# Side-chain edits to a minibinder against Thalassoglobus LsrG

The target was the autoinducer 2-degrading protein LsrG from Thalassoglobus: MFIVTVNFKAKPDKIEEFREAILFQAKSSRDNEAGCQQFDVVISQDDPSRFFVYEIYDDAAAFEVHKNSPHSAITGERVPDLIEERDLQIWTKIDG

The starting design was an 88-residue minibinder: SKEYTKFLLELIEKVLKKIKEKVKDDPELLKMIEEIYENAKDKSGKEMLRTFSQLMGLLLQAIKRKGNKEAYKFALRLVEELFKKVNQ

Here is the predicted structure of the unmutated complex.
């Protein structure tokens, strides 16, 4: 399993627009990518501008398909103007 | 369902027709658009959506690579509208 996490900090005046963009991405990945097993978006209880995204793909090739998808292109045109921080990490599951 | 598949194909045809008009002077892009339709039309339901999504991704990259910023943003807007309708 190929696991991706992303921490975002949205601009204070763009929180709702970012929320809409990332939720569109999440649903599109779940619906349109055979290799997307999970795509969860959560918000910080302490800072409404902080979002955490937890993504599970079949493998690295499935993540490449995700990155090249139309919904990722759509989000990629919008998100840079909506955020202050983005930190993406890749993980390997070691249990199971 | 057959009803969902018909609905989706009609949306795909509409999107591809509009993009075709925007890039009508580019034979390579026109060929790619035809190939998207030909590969999607005989599939059903979720398989049709996934095939469209994958091949549309390739078309969007090709439009961007050719530097046609207006057509690229136009195509993105159309694809987003399609995804929103099918996600209802």
């Amino acid at each position: 399993m190929f696991i991706v996490t992303v921490n975002f900090k949205a601009k204070p005046d763009k929180i709702e627009e970012f929320r809409e963009a990332i939720l569109f991405q999440a649903k599109s990945s779940r619906d349109n990518e055979a290799g997307c097993q999970q795509f969860d978006v959560v918000i910080s209880q302490d800072d409404p501008s902080r979002f955490f995204v937890y993504e599970i793909y079949d493998d690295a090739a499935a993540f490449e398909v995700h990155k090249n998808s139309p919904h990722s292109a759509i989000t990629g045109e919008r998100v840079p103007d909506l955020i202050e921080e983005r930190d993406l990490q890749i993980w390997t599951k070691i249990d199971g | 369902s057959k009803e969902y598949t018909k609905f989706l194909l009609e949306l795909i045809e509409k999107v591809l027709k509009k993009i075709k008009e925007k890039v009508k002077d580019d034979p390579e892009l026109l060929k790619m658009i035809e190939e998207i339709y030909e590969n999607a039309k005989d599939k059903s339901g979720k398989e049709m959506l996934r095939t469209f999504s994958q091949l549309m991704g390739l078309l969007l990259q090709a439009i961007k690579r050719k530097g046609n910023k207006e057509a690229y943003k136009f195509a993105l807007r159309l694809v987003e509208e399609l995804f929103k309708k099918v996600n209802q």

The site included two largely helical stretches of the target, one bearing F24, K27 and N32, the other P70, H71, A73, I74, E77 and R78. Helix 3 of the starting binder lay against target N32, P70 and the loop residue A34, while helix 4 ran from target E77 across I74 and F24 to K27. Structures and outcomes alike were computed, and nothing was measured. Each design was made from the running best, initially the starting design, and compared with it.

1. S53F and L60I were introduced together in helix 3, where both original residues rested on target P70. Predicted binding was essentially unchanged, and the pair was not kept. F53 reached target N32 as well as P70, whereas I60 only grazed P70. Binder Y72 gained a hydrogen bond to target E77, but binder L49, M56 and V79 lost packing, so gains and losses may have cancelled.

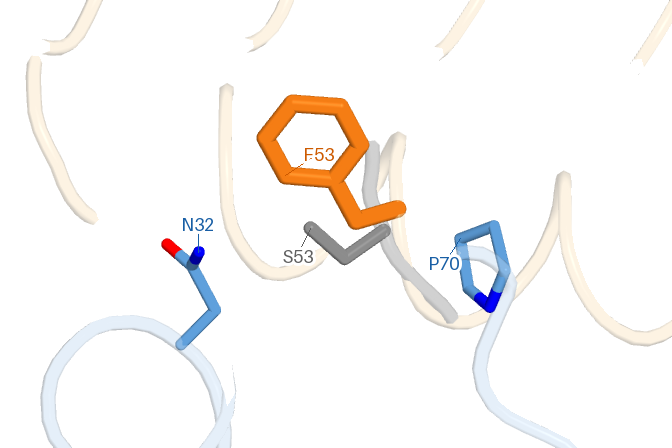
S53F beside target N32 and P70, with the old side chain gray, the new one orange and the target's residues blue. Each close-up shows one of several predicted models, with close polar atoms joined by dashes; the text follows the consensus of the predictions, so the two can differ.

2. F83N put a small amide in place of the helix 4 ring that lay against target F24, P70 and H71. The design ranked far worse and was discarded. It could not be placed reliably on the target, which suggested that the interface depended on a large ring at this position.

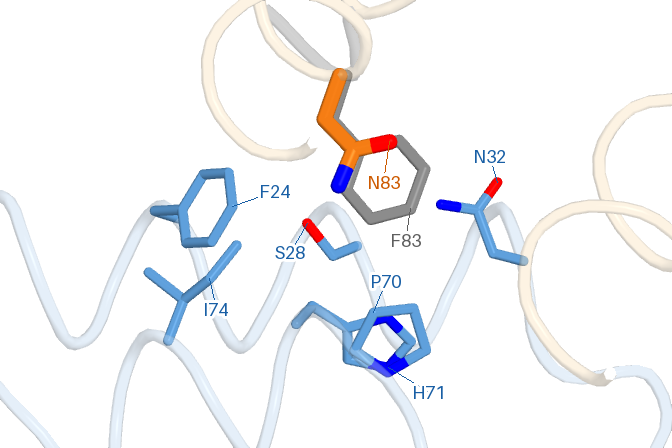
F83N among target F24, S28, N32, P70, H71 and I74.

3. F83Y added a hydroxyl to the same ring, next to target F24, P70 and H71. The edit was predicted to improve binding and entered the running best. Y83 kept those partners and added target N32, probably because tyrosine preserved the aromatic surface while offering a polar tip. Binder R50 also gained a hydrogen bond to the backbone of target R30, although some packing was lost elsewhere.

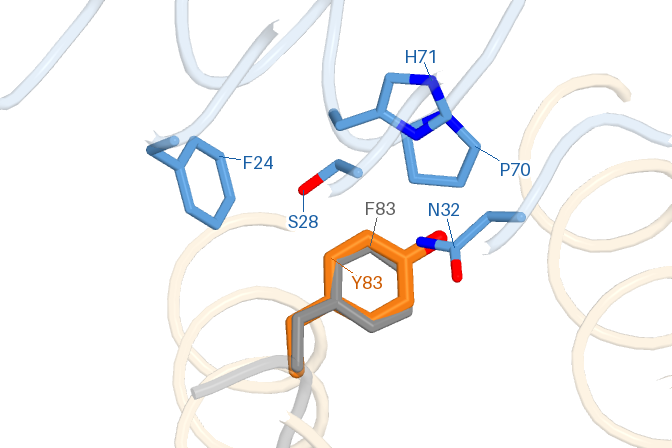
F83Y with target F24, S28, N32, P70 and H71.

4. L58P changed a helix 3 residue that had no consistent contact with the target. Predicted binding was reduced, and leucine stayed. Proline made no lasting contact either, but binder R50 lost its bond to target R30, and binder Q54 left target V65. Lacking a backbone amide hydrogen, proline may have distorted the helix carrying both residues.

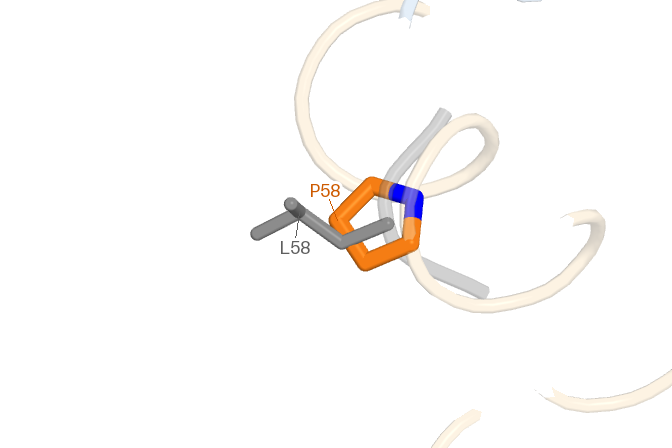
L58P, with no target residue near enough to be drawn.

5. Q61E in helix 3 was combined with Y72W in helix 4. The glutamine had brushed target N68, and the tyrosine target A73 and E77. This design ranked worse and was set aside. W72 packed against target E77 while binder L76 lost that contact, and E61 found no regular partner. Either the added charge or the larger ring could have been responsible.

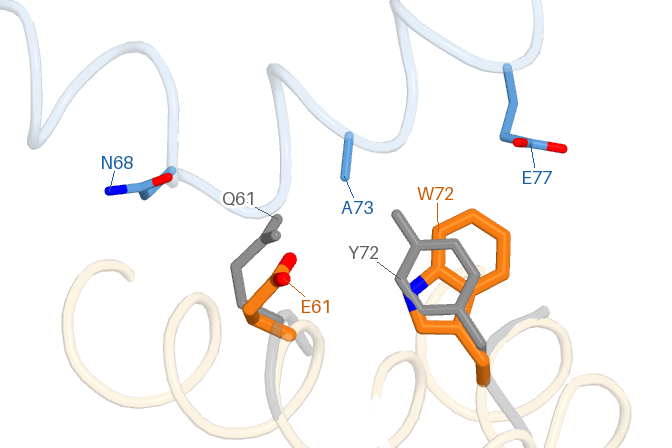
Y72W and Q61E near target N68, A73 and E77.

6. E80Y replaced a helix 4 glutamate that leaned on target I74. The edit was predicted to be deleterious and was not retained. Y80 touched target F24 as well as I74, but binder R50, Q54 and Y83 each lost an interaction. Removing the negative charge near target R78, the glutamate's salt-bridge partner in the starting design, may also have mattered.

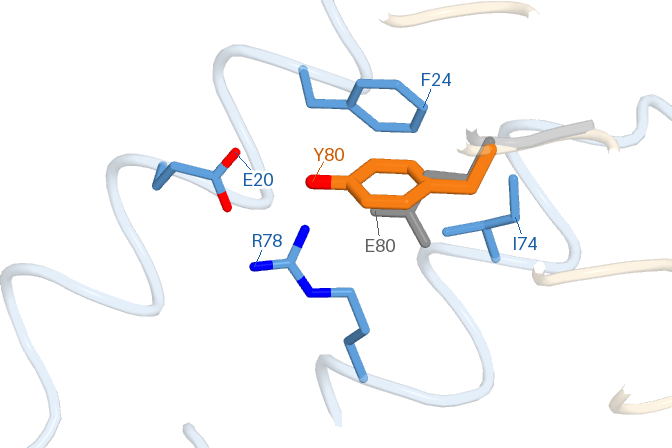
E80Y amid target E20, F24, I74 and R78.

7. G57S gave a side chain to a helix 3 position that skimmed target N68, S69 and P70. The design ranked worse, so glycine remained. Serine hydrogen-bonded to the backbone of target N68 and packed against P70, but binder R50 lost its backbone bonds to target R30 and D31 and its packing with N32. Even a small side chain may have displaced the helix.

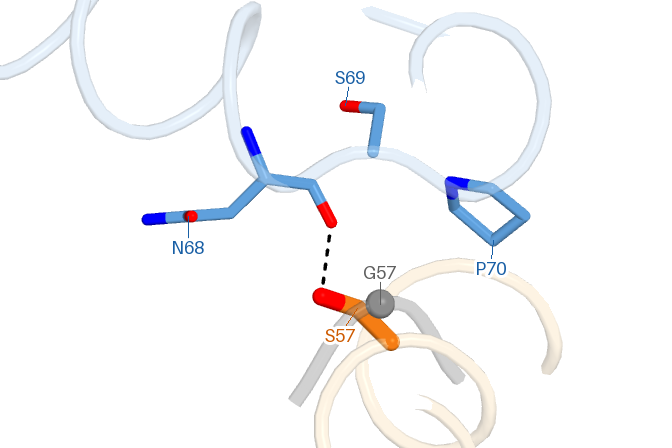
G57S facing target N68, S69 and P70.

8. Y83S exchanged the ring contacting target F24, N32, P70 and H71 for a short hydroxyl-bearing side chain. This was predicted to be severely damaging, and tyrosine was kept. As with asparagine, no dependable bound arrangement emerged, implying that a polar group could not stand in for the ring.

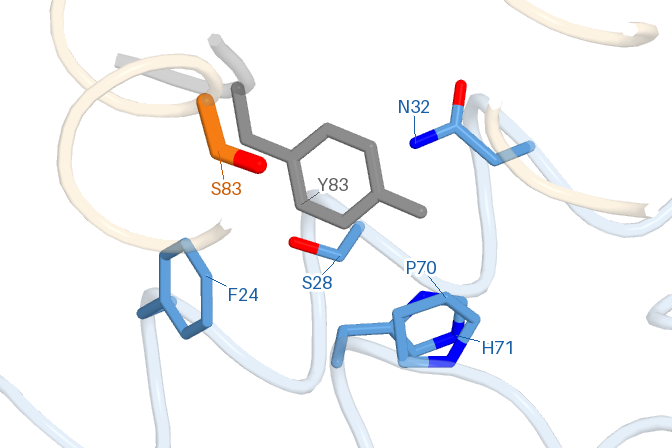
Y83S beside target F24, S28, N32, P70 and H71.

9. L60F placed an aromatic ring where the helix 3 leucine met target P70. Predicted binding was sharply reduced, and the edit was dropped. The modelled complex was too uncertain to assign contacts, but phenylalanine was plausibly too bulky for the space against the proline.

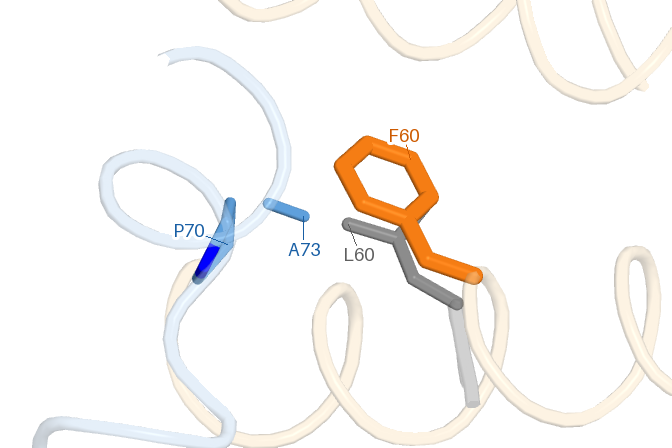
L60F next to target P70 and A73.

10. N87F altered the end of helix 4, where asparagine lay against target K27. The edit was predicted to be neutral and was not carried forward. F87 covered target F24, K27 and S28, while binder Y83 lost target P70 and binder R50 lost its bond to target R30. The extra surface was apparently offset by these losses.

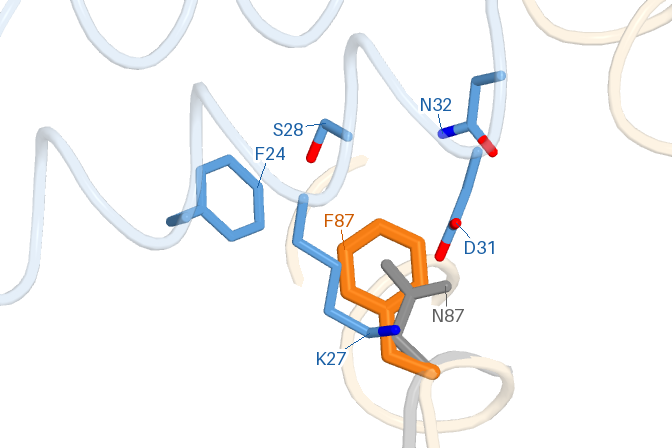
N87F with target F24, K27, S28, D31 and N32.

11. G57Y substituted tyrosine for the glycine in light contact with target N68, S69 and P70. It was predicted to impair binding and was rejected. Y57 packed against these residues and hydrogen-bonded to N68, yet binder R50 lost the same interactions as with serine. The shared pattern suggested that glycine let helix 3 sit close to the target.

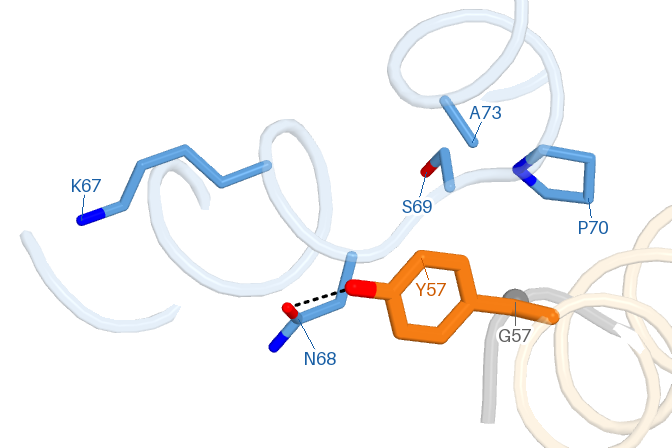
G57Y near target K67, N68, S69, P70 and A73.

12. Q61R brought a longer, positive side chain to the position that lightly touched target N68. The design ranked worse, leaving the running best as it was. R61 packed against N68 and formed a hydrogen bond with it, with no losses elsewhere, so the contacts did not explain the result.

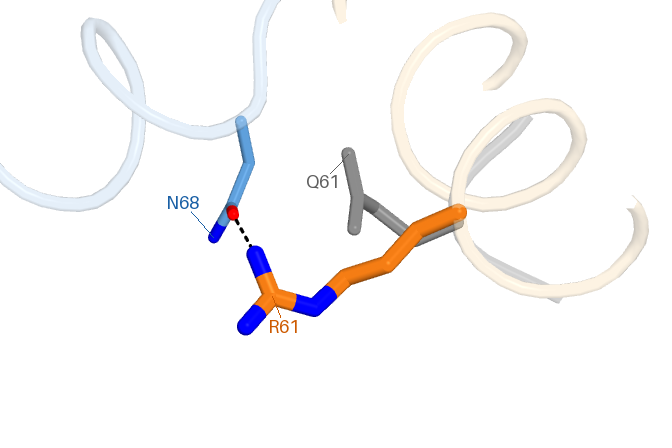
Q61R alongside target N68.

13. L49M swapped a branched helix 3 side chain, resting on target N32, for an unbranched one. Predicted binding was greatly improved, and this design became the running best. M49 still met N32, while binder Y83 traded target N32 for S28 and gained a hydrogen bond to target H71. Binder R50 lost contacts with target R30 and E33. The flexible methionine may have let the interface settle differently, though the size of the gain was not fully explained.

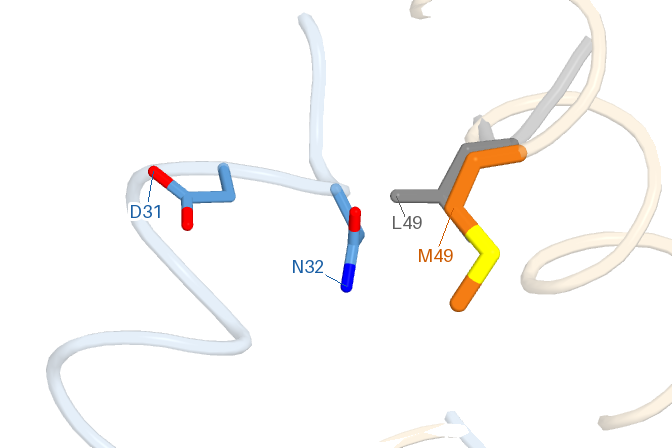
L49M beside target D31 and N32.

14. L60I and N87A changed residues that contacted target P70 and K27, respectively. The pair was predicted to be beneficial, and both joined the running best. Each new residue kept its partner. Binder Y72 gained a hydrogen bond to target E77, and binder E80 and K84 packed against target F24, while binder M49, L76 and Y83 lost some packing. Helix 4 may have seated more favorably, but neither edit could be credited alone.

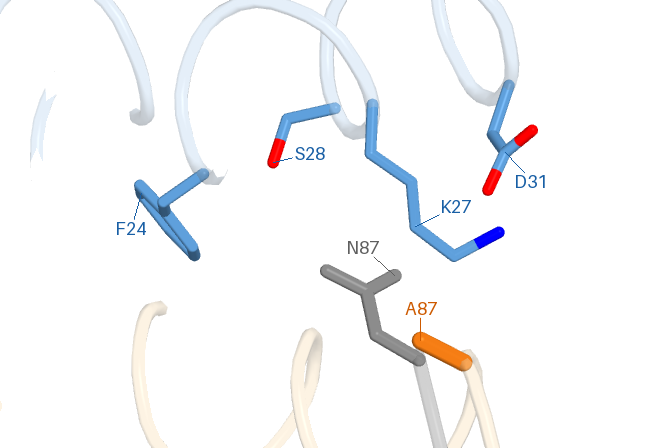
N87A with target F24, K27, S28 and D31.

15. Y83F was paired with A87V. The tyrosine had touched target F24, S28 and H71, hydrogen-bonding to H71, and the alanine had touched target K27. The design ranked worse and was not adopted. F83 additionally reached target N32 and P70 but could not form the hydrogen bond, and V87 had no stable contact. A cost from losing the hydroxyl would agree with design 3, although valine may have contributed.

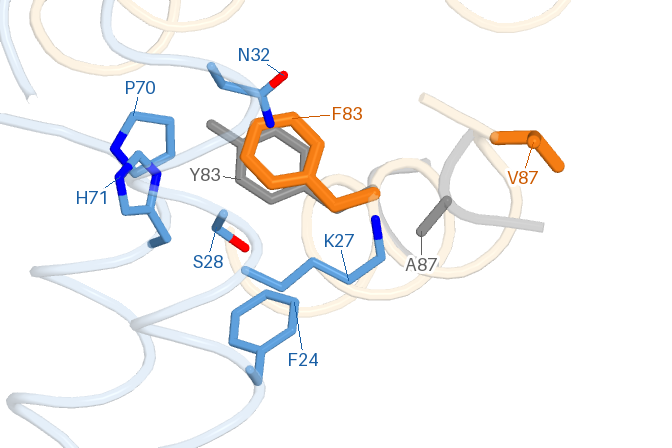
Y83F and A87V among target F24, K27, S28, N32, P70 and H71.

16. I33A shortened a helix 2 residue that made no sustained contact with the target. The edit was predicted to be tolerated, without advantage, and was not kept. Alanine likewise stayed off the interface, which probably explained the lack of effect, although binder K84 lost its packing with target F24.

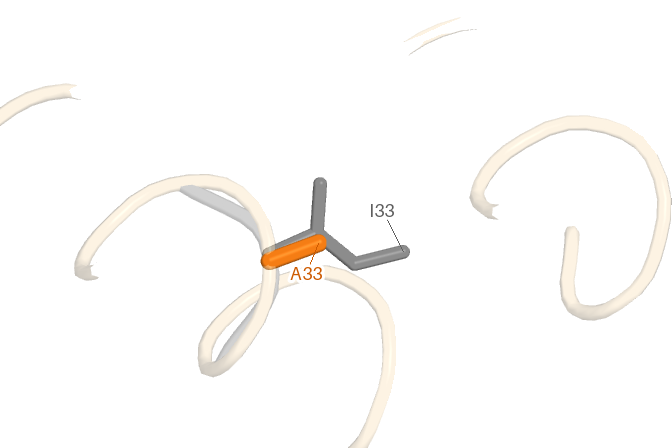
I33A, with no target residue within drawing distance.

17. M49I and S53R were made together in helix 3, where methionine now only grazed target N32, and serine target N32 and P70. The combination was predicted to impair binding severely and was discarded. No trustworthy complex was obtained. Branching near the backbone at position 49, or a long charged side chain at 53, could have disturbed the fit, but the two were not separated.

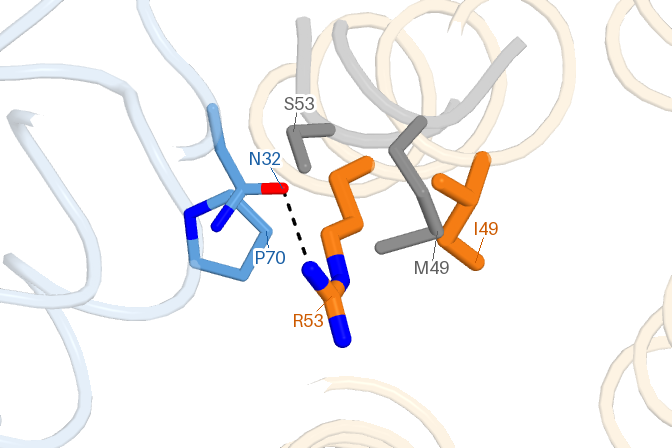
S53R and M49I near target N32 and P70.

The overall best was design 14, which carried L49M, L60I, F83Y and N87A. It ranked far better than the start, and its interface was predicted with confidence.

Its sequence was: SKEYTKFLLELIEKVLKKIKEKVKDDPELLKMIEEIYENAKDKSGKEMMRTFSQLMGLLIQAIKRKGNKEAYKFALRLVEELYKKVAQ

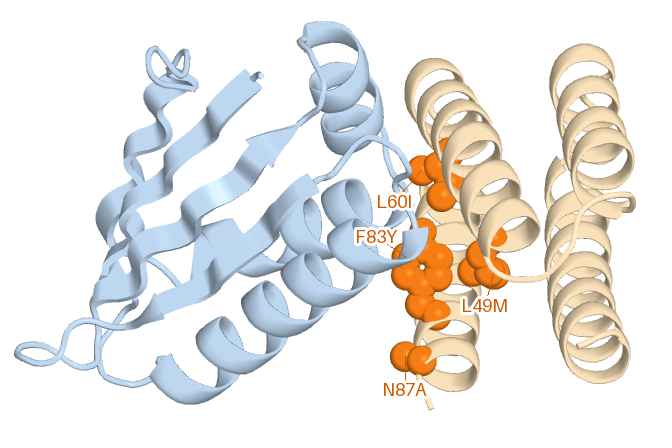
The whole final complex, with the target pale blue, the binder pale orange and the side chains that differ from the start as orange spheres.

The predictions favored a binder with an aromatic ring at position 83 against target F24 and H71, preferably tyrosine, which could also hydrogen-bond to H71. Around it, the binder's aliphatic M56, I60 and V79 covered target P70, and its L76 covered target A73 and I74. Polar partners completed the modelled interface, with binder E80 forming a salt bridge to target R78 and binder Y72 a hydrogen bond to target E77. Near target N32, where binder R50 packed, methionine was strongly preferred to leucine at position 49. Position 87 was more permissive, and alanine there was favored together with isoleucine at 60.

The predictions also favored keeping glycine at binder position 57 and glutamine at 61. They disfavored small polar residues at 83, phenylalanine at 60, tyrosine at 80, proline at 58 and the pairing of I49 with R53. New local contacts often brought no predicted benefit, particularly when established ones were lost elsewhere.